The site on this DUF4177 domain-containing protein from Clostridiaceae poses a problem of mixed chemistry. A helix rich in acidic and amide side chains lies beside aromatic rings and two basic residues, so a binder has to cover nonpolar surface while leaving the charged groups either paired or in water.

Target sequence: MYEYKVLKWRFDLNSAEDLEQELNGYASTGWRVFNIIPNLKGSGSFIYGAVNENEATIILERVKKN

The starting binder is a nanobody: QWQLVESGGGLVQAGGSLRLSCTASGFTFSRSTLGWYRQTAGNEREWVALIFMTGDADYADSVKGRFTISRDNAKNTVYLQMNSLKPEDTAVYYCTALSFNSSRTLVNYWGQGTPVTVSS

This is the structural model for those sequences.
């Protein structure tokens, strides 16, 4: 049986090293990446005020111990 | 040169509380995964709690609801607040950090450990 953790990740705020750091942190207690879902939503202004959010939803999974 | 220096261990009666501290240097603390592991005689080290760069935390099932991990990036210090202690919590507690070194290699650093004894 698996358990899941969902986290949001901002690529515009974090380096590749930051992601490597975070994923290996989670992995040290048994989490592994199940899926990465790009979140390319555009909820900002059409003209000039649009917020550029380069983010993804990262779904982690871990085997549940009994 | 890196350092992890634990403090706050000792002898406490069951039901009591202790707060462990670990002060770090020699790596970028704010960009590190910090944590606590513990070890009883004759057993492998087991994880207790981790706190991630983003401030998210994860706990071993055996300590959920009783232990709280926190970090103070301004003081380069990670804490473990241990409440409702049980004799089963008796162990040497090790501070750990996962961080990049100066050679851009991801390294897991370990403190010397601080003993905690919970008497019945």
């Amino acid at each position: 049986m698996y358990e899941y953790k969902v986290l949001k990740w901002r690529f515009d705020l974090n380096s590749a090293e930051d992601l490597e750091q975070e994923l290996n942190g989670y992995a040290s207690t048994g989490w592994r990446v199940f899926n990465i879902i790009p979140n390319l939503k555009g909820s900002g202004s059409f003209i000039y005020g649009a917020v550029n959010e380069n983010e993804a939803t990262i779904i982690l999974e871990r085997v549940k111990k009994n | 040169q890196w350092q992890l220096v634990e403090s706050g261990g000792g002898l406490v009666q069951a039901g009591g509380s202790l707060r462990l501290s670990c002060t770090a240097s020699g790596f970028t603390f704010s960009r590190s995964t910090l944590g606590w592991y513990r070890q009883t005689a004759g057993n492998e080290r087991e994880w207790v709690a981790l706190i991630f760069m983003t401030g998210d935390a994860d706990y071993a099932d055996s300590v959920k609801g009783r232990f709280t991990i926190s970090r103070d990036n301004a003081k380069n210090t990670v804490y473990l607040q241990m409440n409702s202690l049980k004799p089963e919590d008796t162990a040497v507690y090790y501070c750990t950090a996962l961080s990049f070194n100066s050679s851009r290699t991801l390294v897991n650093y370990w403190g010397q450990g601080t003993p905690v004894t919970v008497s019945s």

Numbering is sequential along each chain and follows no antibody scheme. All structures and binding effects here, however plausible, are computed rather than measured.

## Trial 1: T28N and N108R

The binder substitutions T28N and N108R are together predicted to boost binding, and the variant becomes the current lead. In CDR3, R108 reaches target S28 with a hydrogen bond that asparagine lacked. Position 28 in CDR1 has no lasting contact either way, though nearby R31 gains a hydrogen bond to target N14. Neither substitution can be credited alone.

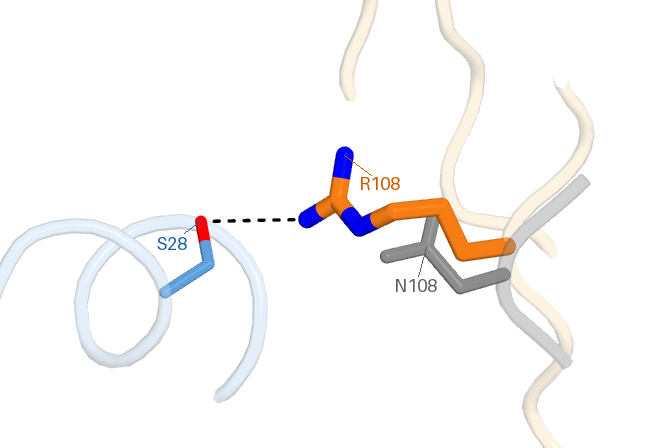
N108R beside target S28, with the old side chain gray, the new one orange and the target blue. Only one of the repeated predictions is pictured each time, with dashes for its possible hydrogen bonds; the text goes by what most predictions agree on, which may be fewer bonds.

## Trial 2: D58E and F100Y

Combining D58E with F100Y ranks worse than the current lead. In CDR2, E58 keeps target W31 and R62 as partners and adds K5 and Y26. In CDR3, Y100 hydrogen-bonds to target E20 but stops resting against Q21, while binder R31, T33 and M53 each lose some packing. The added polar contacts may not repay a poorer fit along the helix.

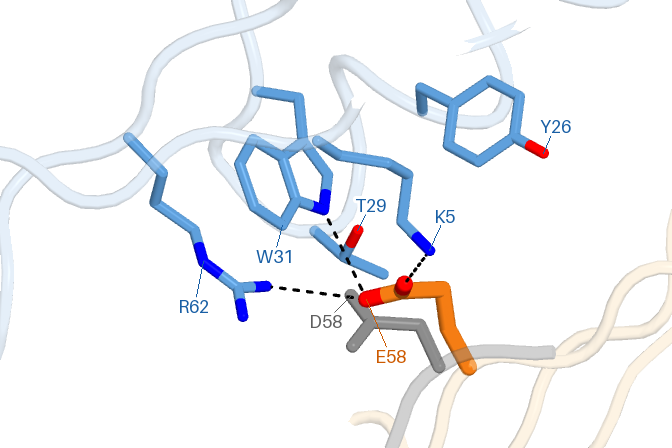
D58E among target K5, Y26, T29, W31 and R62.

## Trial 3: R108H

R108H leaves predicted binding about the same, so arginine stays. Histidine gives up the hydrogen bond to target S28, which suggests that this bond is worth little.

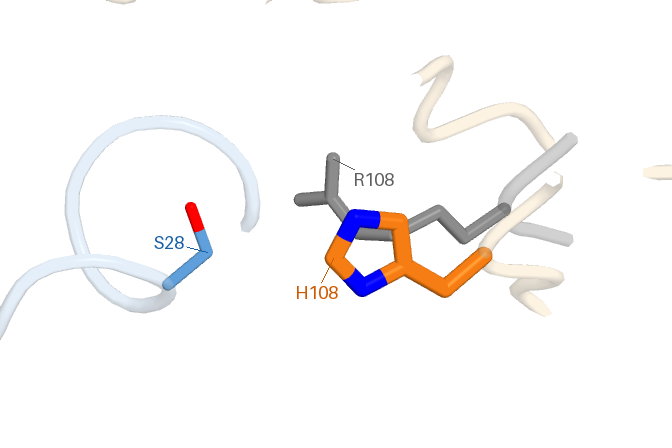
R108H beside target S28.

## Trial 4: L98I and L106F

With L98I and L106F in CDR3, the binder is predicted to bind more weakly. I98 retains the backbone hydrogen bond to target Q21 but loses contact with N24, which F106 still covers. Binder F100 also slips off target E17. Both substitutions remain hydrophobic, so shape is the likelier problem.

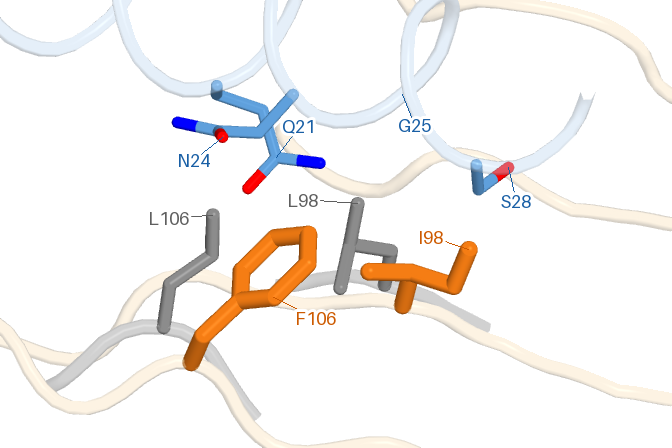
L98I and L106F with target Q21, N24, G25 and S28.

## Trial 5: F100Y and R108N

Pairing F100Y with R108N is predicted to diminish binding. Tyrosine again exchanges packing against target E20 and Q21 for a hydrogen bond to E20, and N108 loses target S28. Binder K64 also approaches the like charge of target R62. Two setbacks involving tyrosine suggest that a plain ring fits better, though neither isolates it.

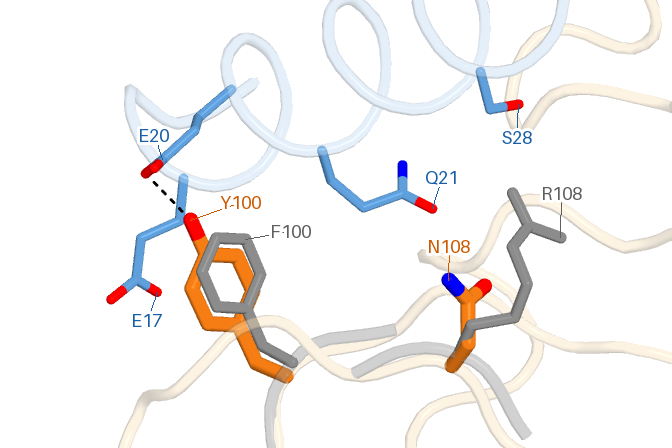
F100Y and R108N with target E17, E20, Q21 and S28.

## Trial 6: L50E and F100N

The L50E and F100N variant is predicted to bind worse. In CDR2, leucine's packing against target T29 gives way to hydrogen bonds with S28 and T29. N100 bonds to target Q21, where the ring had spanned E17, E20 and Q21. These bonds must compete with water and probably cannot replace the lost nonpolar contact.

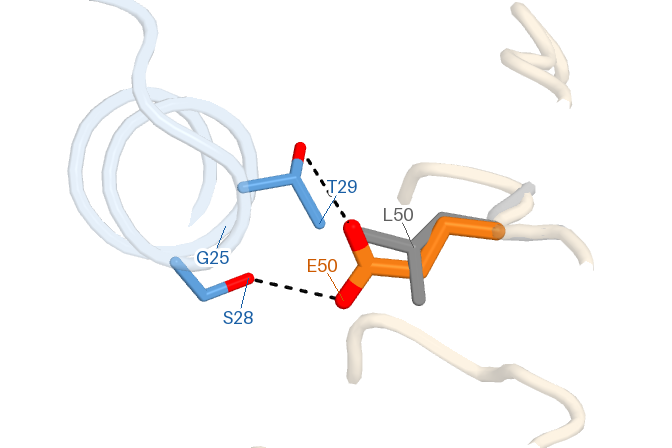
L50E near target G25, S28 and T29.

## Trial 7: T33I

T33I is predicted to bind more tightly and joins the current lead. This CDR1 threonine hydrogen-bonded to target Q21 and touched G25, whereas isoleucine lies against Q21 and E22, plausibly covering their methylene groups. Binder R31 gains hydrogen bonds to target L13 and Q21, and binder F52 now meets target E22. The gain comes even though binder T54 loses its hydrogen bonds to that glutamate.

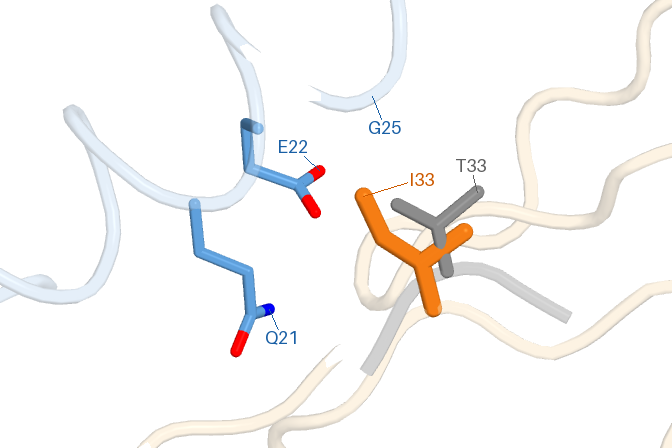
T33I with target Q21, E22 and G25.

## Trial 8: I33T and T105K

The reversion I33T, made with T105K, ranks worse. Threonine recovers its hydrogen bonding to target Q21 but gives up isoleucine's packing against Q21 and E22. Position 105 in CDR3 has no stable partner before or after, making the reversion the likelier cause.

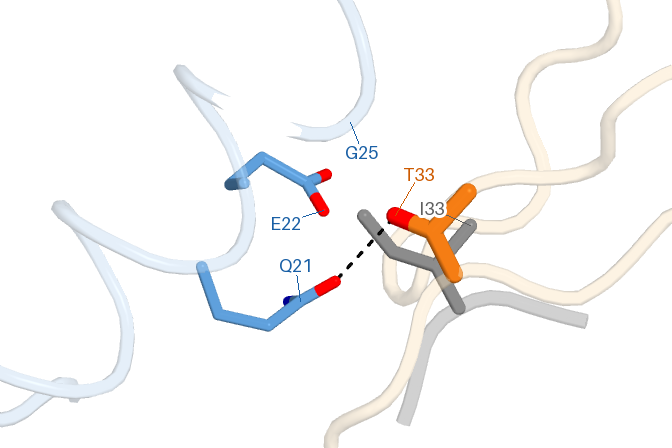
I33T with target Q21, E22 and G25.

## Trial 9: M53F

M53F ranks about level with the current lead and is not kept. The CDR2 ring covers target W9, D18 and E22 as methionine did, but loses N14 and the backbone hydrogen bond to E22. Either hydrophobic side chain seems adequate here.

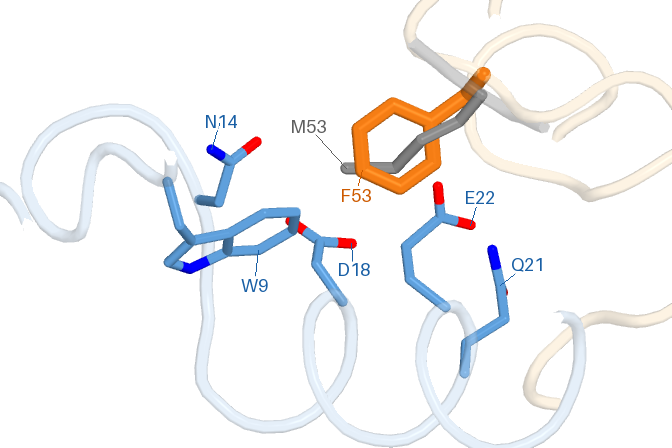
M53F among target W9, N14, D18, Q21 and E22.

## Trial 10: F52K and R104N

Together, F52K and R104N are predicted to bind far worse. No reliable complex emerges, so only the old contacts offer clues. In CDR2, F52 lay across target E22, G25 and Y26, and in CDR3, R104 formed a salt bridge with target E17. Glycine leaves room for a ring against the helix, where burying lysine's charge could be costly.

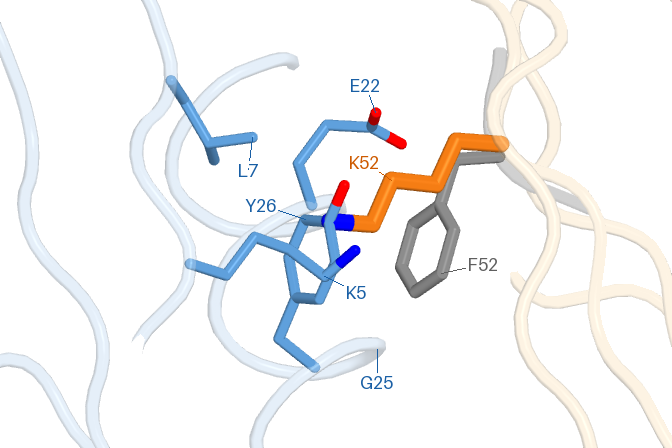
F52K laid onto the earlier pose, with target K5, L7, E22, G25 and Y26.

## Trial 11: S102R

Predicted binding is essentially unchanged by S102R, and serine stays. Neither side chain at this CDR3 position holds on to the target. Extra positive charge apparently offers little without a partner, even against an acidic helix.

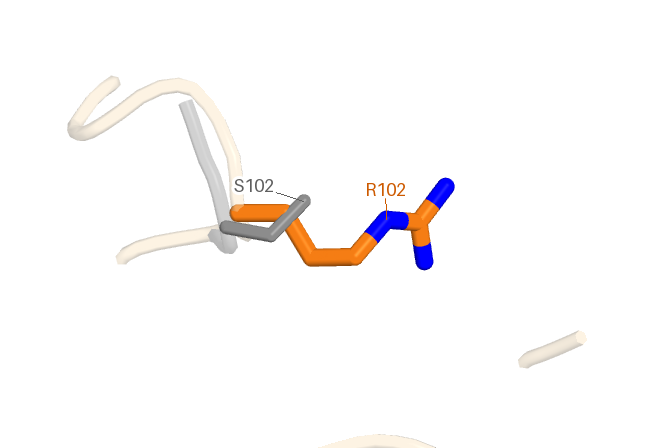
S102R, with no target residue near enough to draw.

## Trial 12: I33R and F52Y

I33R with F52Y ranks far worse, and the variant cannot be placed on the target with confidence. The original residues jointly covered target Q21, E22, G25 and Y26. A long, charged arginine or an added hydroxyl could crowd this patch, but their effects cannot be separated.

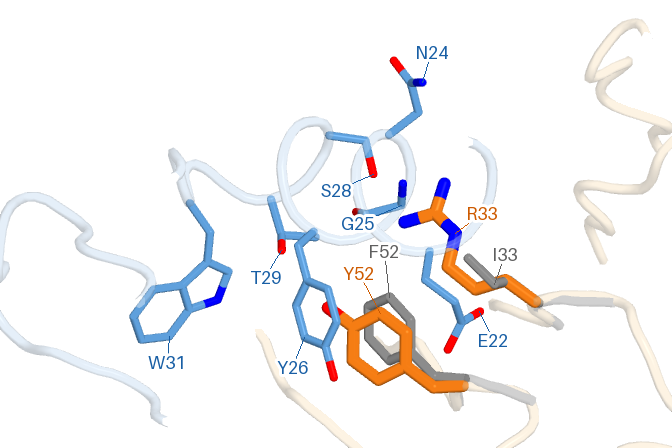
I33R and F52Y laid onto the earlier pose, near target E22, G25, Y26 and T29.

## Trial 13: M53Y and D58F

M53Y and D58F are predicted to diminish binding sharply, leaving the bound arrangement uncertain. M53 lay against target W9, N14, D18 and E22, while D58 hydrogen-bonded to target T29 and W31 and paired with R62. Phenylalanine cannot supply those polar bonds. Since position 53 has already tolerated a ring, D58F is the stronger suspect, although tyrosine's hydroxyl may contribute.

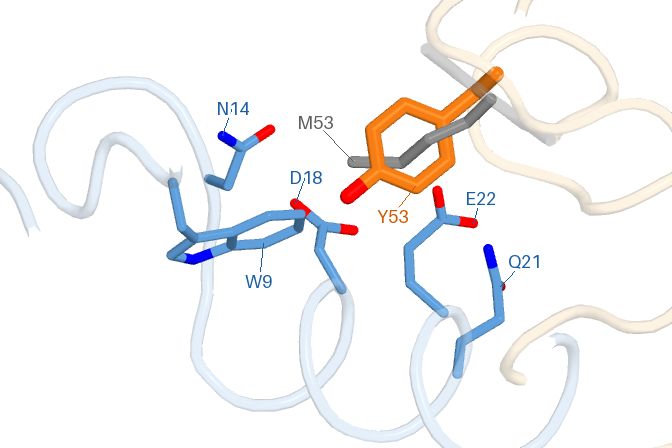
M53Y laid onto the earlier pose, with target W9, N14, D18, Q21 and E22.

## Trial 14: I33H

On its own, I33H is predicted to bind far more weakly. There is no dependable structure to inspect, but a rigid, polar ring probably fits badly where isoleucine nestled against target Q21 and E22. The smaller threonine was tolerated, so polarity alone is an unlikely explanation.

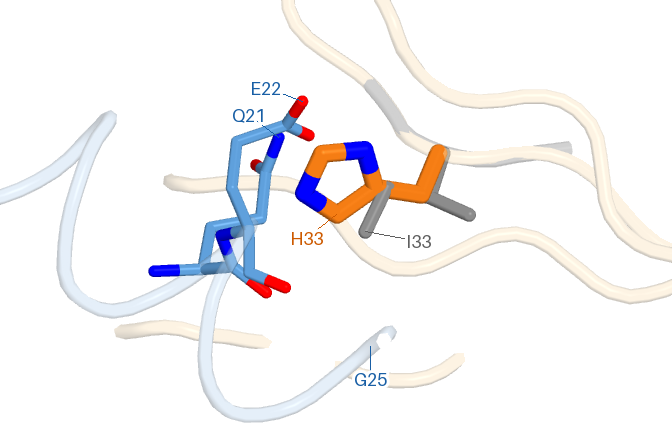
I33H laid onto the earlier pose, with target Q21, E22 and G25.

## Trial 15: D56I and R108N

A variant carrying D56I and R108N ranks far worse. Isoleucine removes a CDR2 salt bridge to target K5 and a hydrogen bond to Y26, and binder R31 loses its bonds to target L13 and N14. R108 only grazed target S28 by this stage, so the missing carboxylate probably matters more.

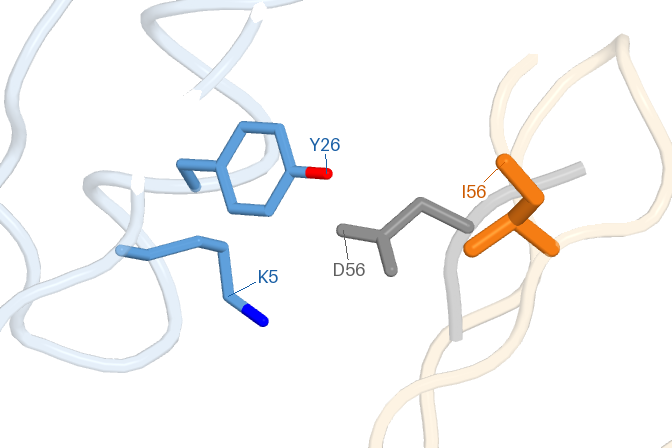
D56I beside target K5 and Y26.

## Trial 16: A57I and S103G

With A57I and S103G, the binder is predicted to bind better, and both enter the current lead. I57 in CDR2 only brushes target K5, position 103 in CDR3 remains without a regular partner, and binder M53 loses contact with target W9 and N14. The contacts do not explain the gain.

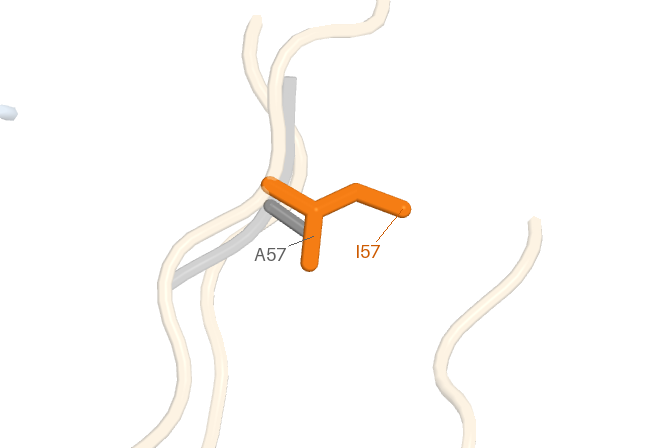
A57I, with no target residue near enough to draw.

## Trial 17: D56P and D58E

D56P plus D58E is predicted to bind more weakly. Proline loses the bonds to target K5 and Y26. The longer E58 pairs with both target K5 and R62 but drops the hydrogen bond to T29. One carboxylate seems a poor replacement for two, though proline may also distort the loop.

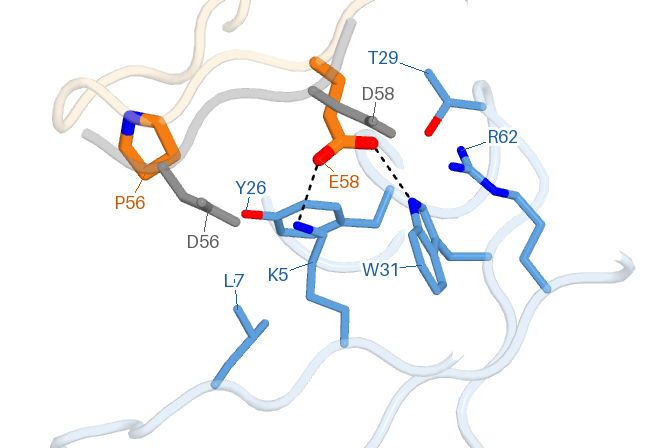
D56P and D58E among target K5, L7, Y26, T29, W31 and R62.

## Trial 18: F52N and D58F

Introducing F52N and D58F gives a design that ranks far worse, with no trustworthy binding geometry. It removes both the ring over target G25 and Y26 and the carboxylate facing target R62. An aromatic residue at 58 apparently cannot compensate, and either loss could be responsible.

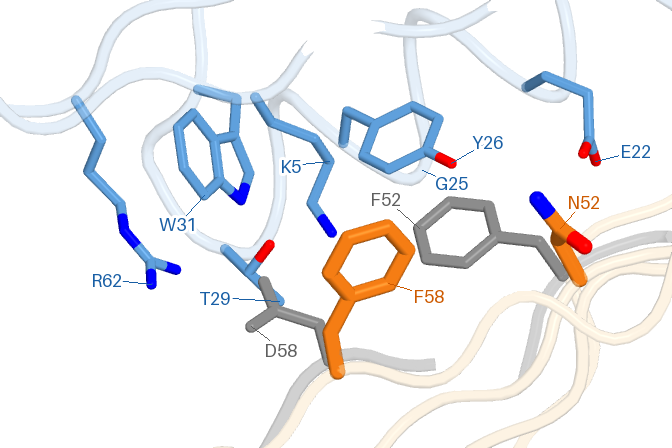
F52N and D58F laid onto the earlier pose, near target G25, Y26, W31 and R62.

## Trial 19: T105K

T105K alone makes no appreciable difference to predicted binding and is not adopted. Neither residue engages the target consistently, which supports I33T as the cause of the decline in trial 8.

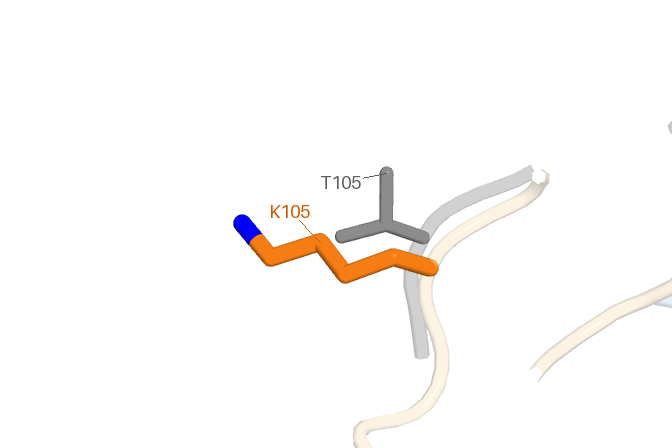
T105K, with no target residue near enough to draw.

## What the target favors

The best design comes from trial 16. It carries T28N, T33I, A57I, S103G and N108R, ranks far better than the start, and has a confidently predicted interface.

Final sequence: QWQLVESGGGLVQAGGSLRLSCTASGFNFSRSILGWYRQTAGNEREWVALIFMTGDIDYADSVKGRFTISRDNAKNTVYLQMNSLKPEDTAVYYCTALSFNSGRTLVRYWGQGTPVTVSS

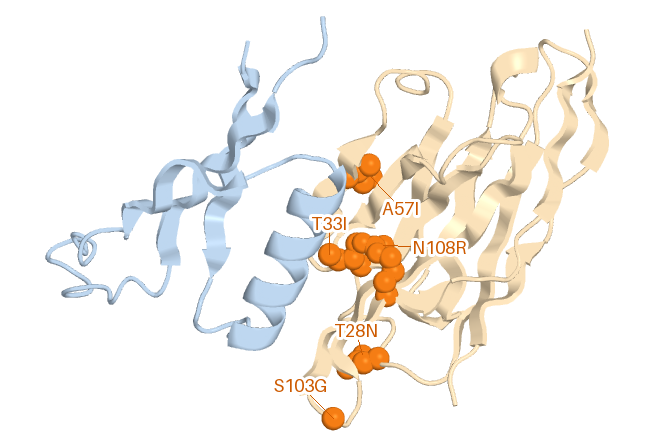
The final complex, with the target pale blue, the binder pale orange and side chains that differ from the start as orange spheres.

The predictions favor close nonpolar packing on the target helix, despite its charge. Binder I33, against target Q21 and E22, has the clearest support. Evidence from paired substitutions also favors F52 over target G25 and Y26, F100 across target E17, E20 and Q21, and leucines at binder positions 50, 98 and 106. Position 53 accepts methionine or phenylalanine.

Around that core, the models favor charges with specific partners: binder D56 with target K5, and binder D58 with target R62. Binder R31 and R104 pair with target D18 and E17 respectively, though their individual value is untested. Added positive charge at binder positions 102 or 105 brings no predicted benefit. The predictions argue against histidine at 33 and, less directly, against arginine there, polar replacements at 50, 52 or 100, and the loss of either aspartate at 56 or 58.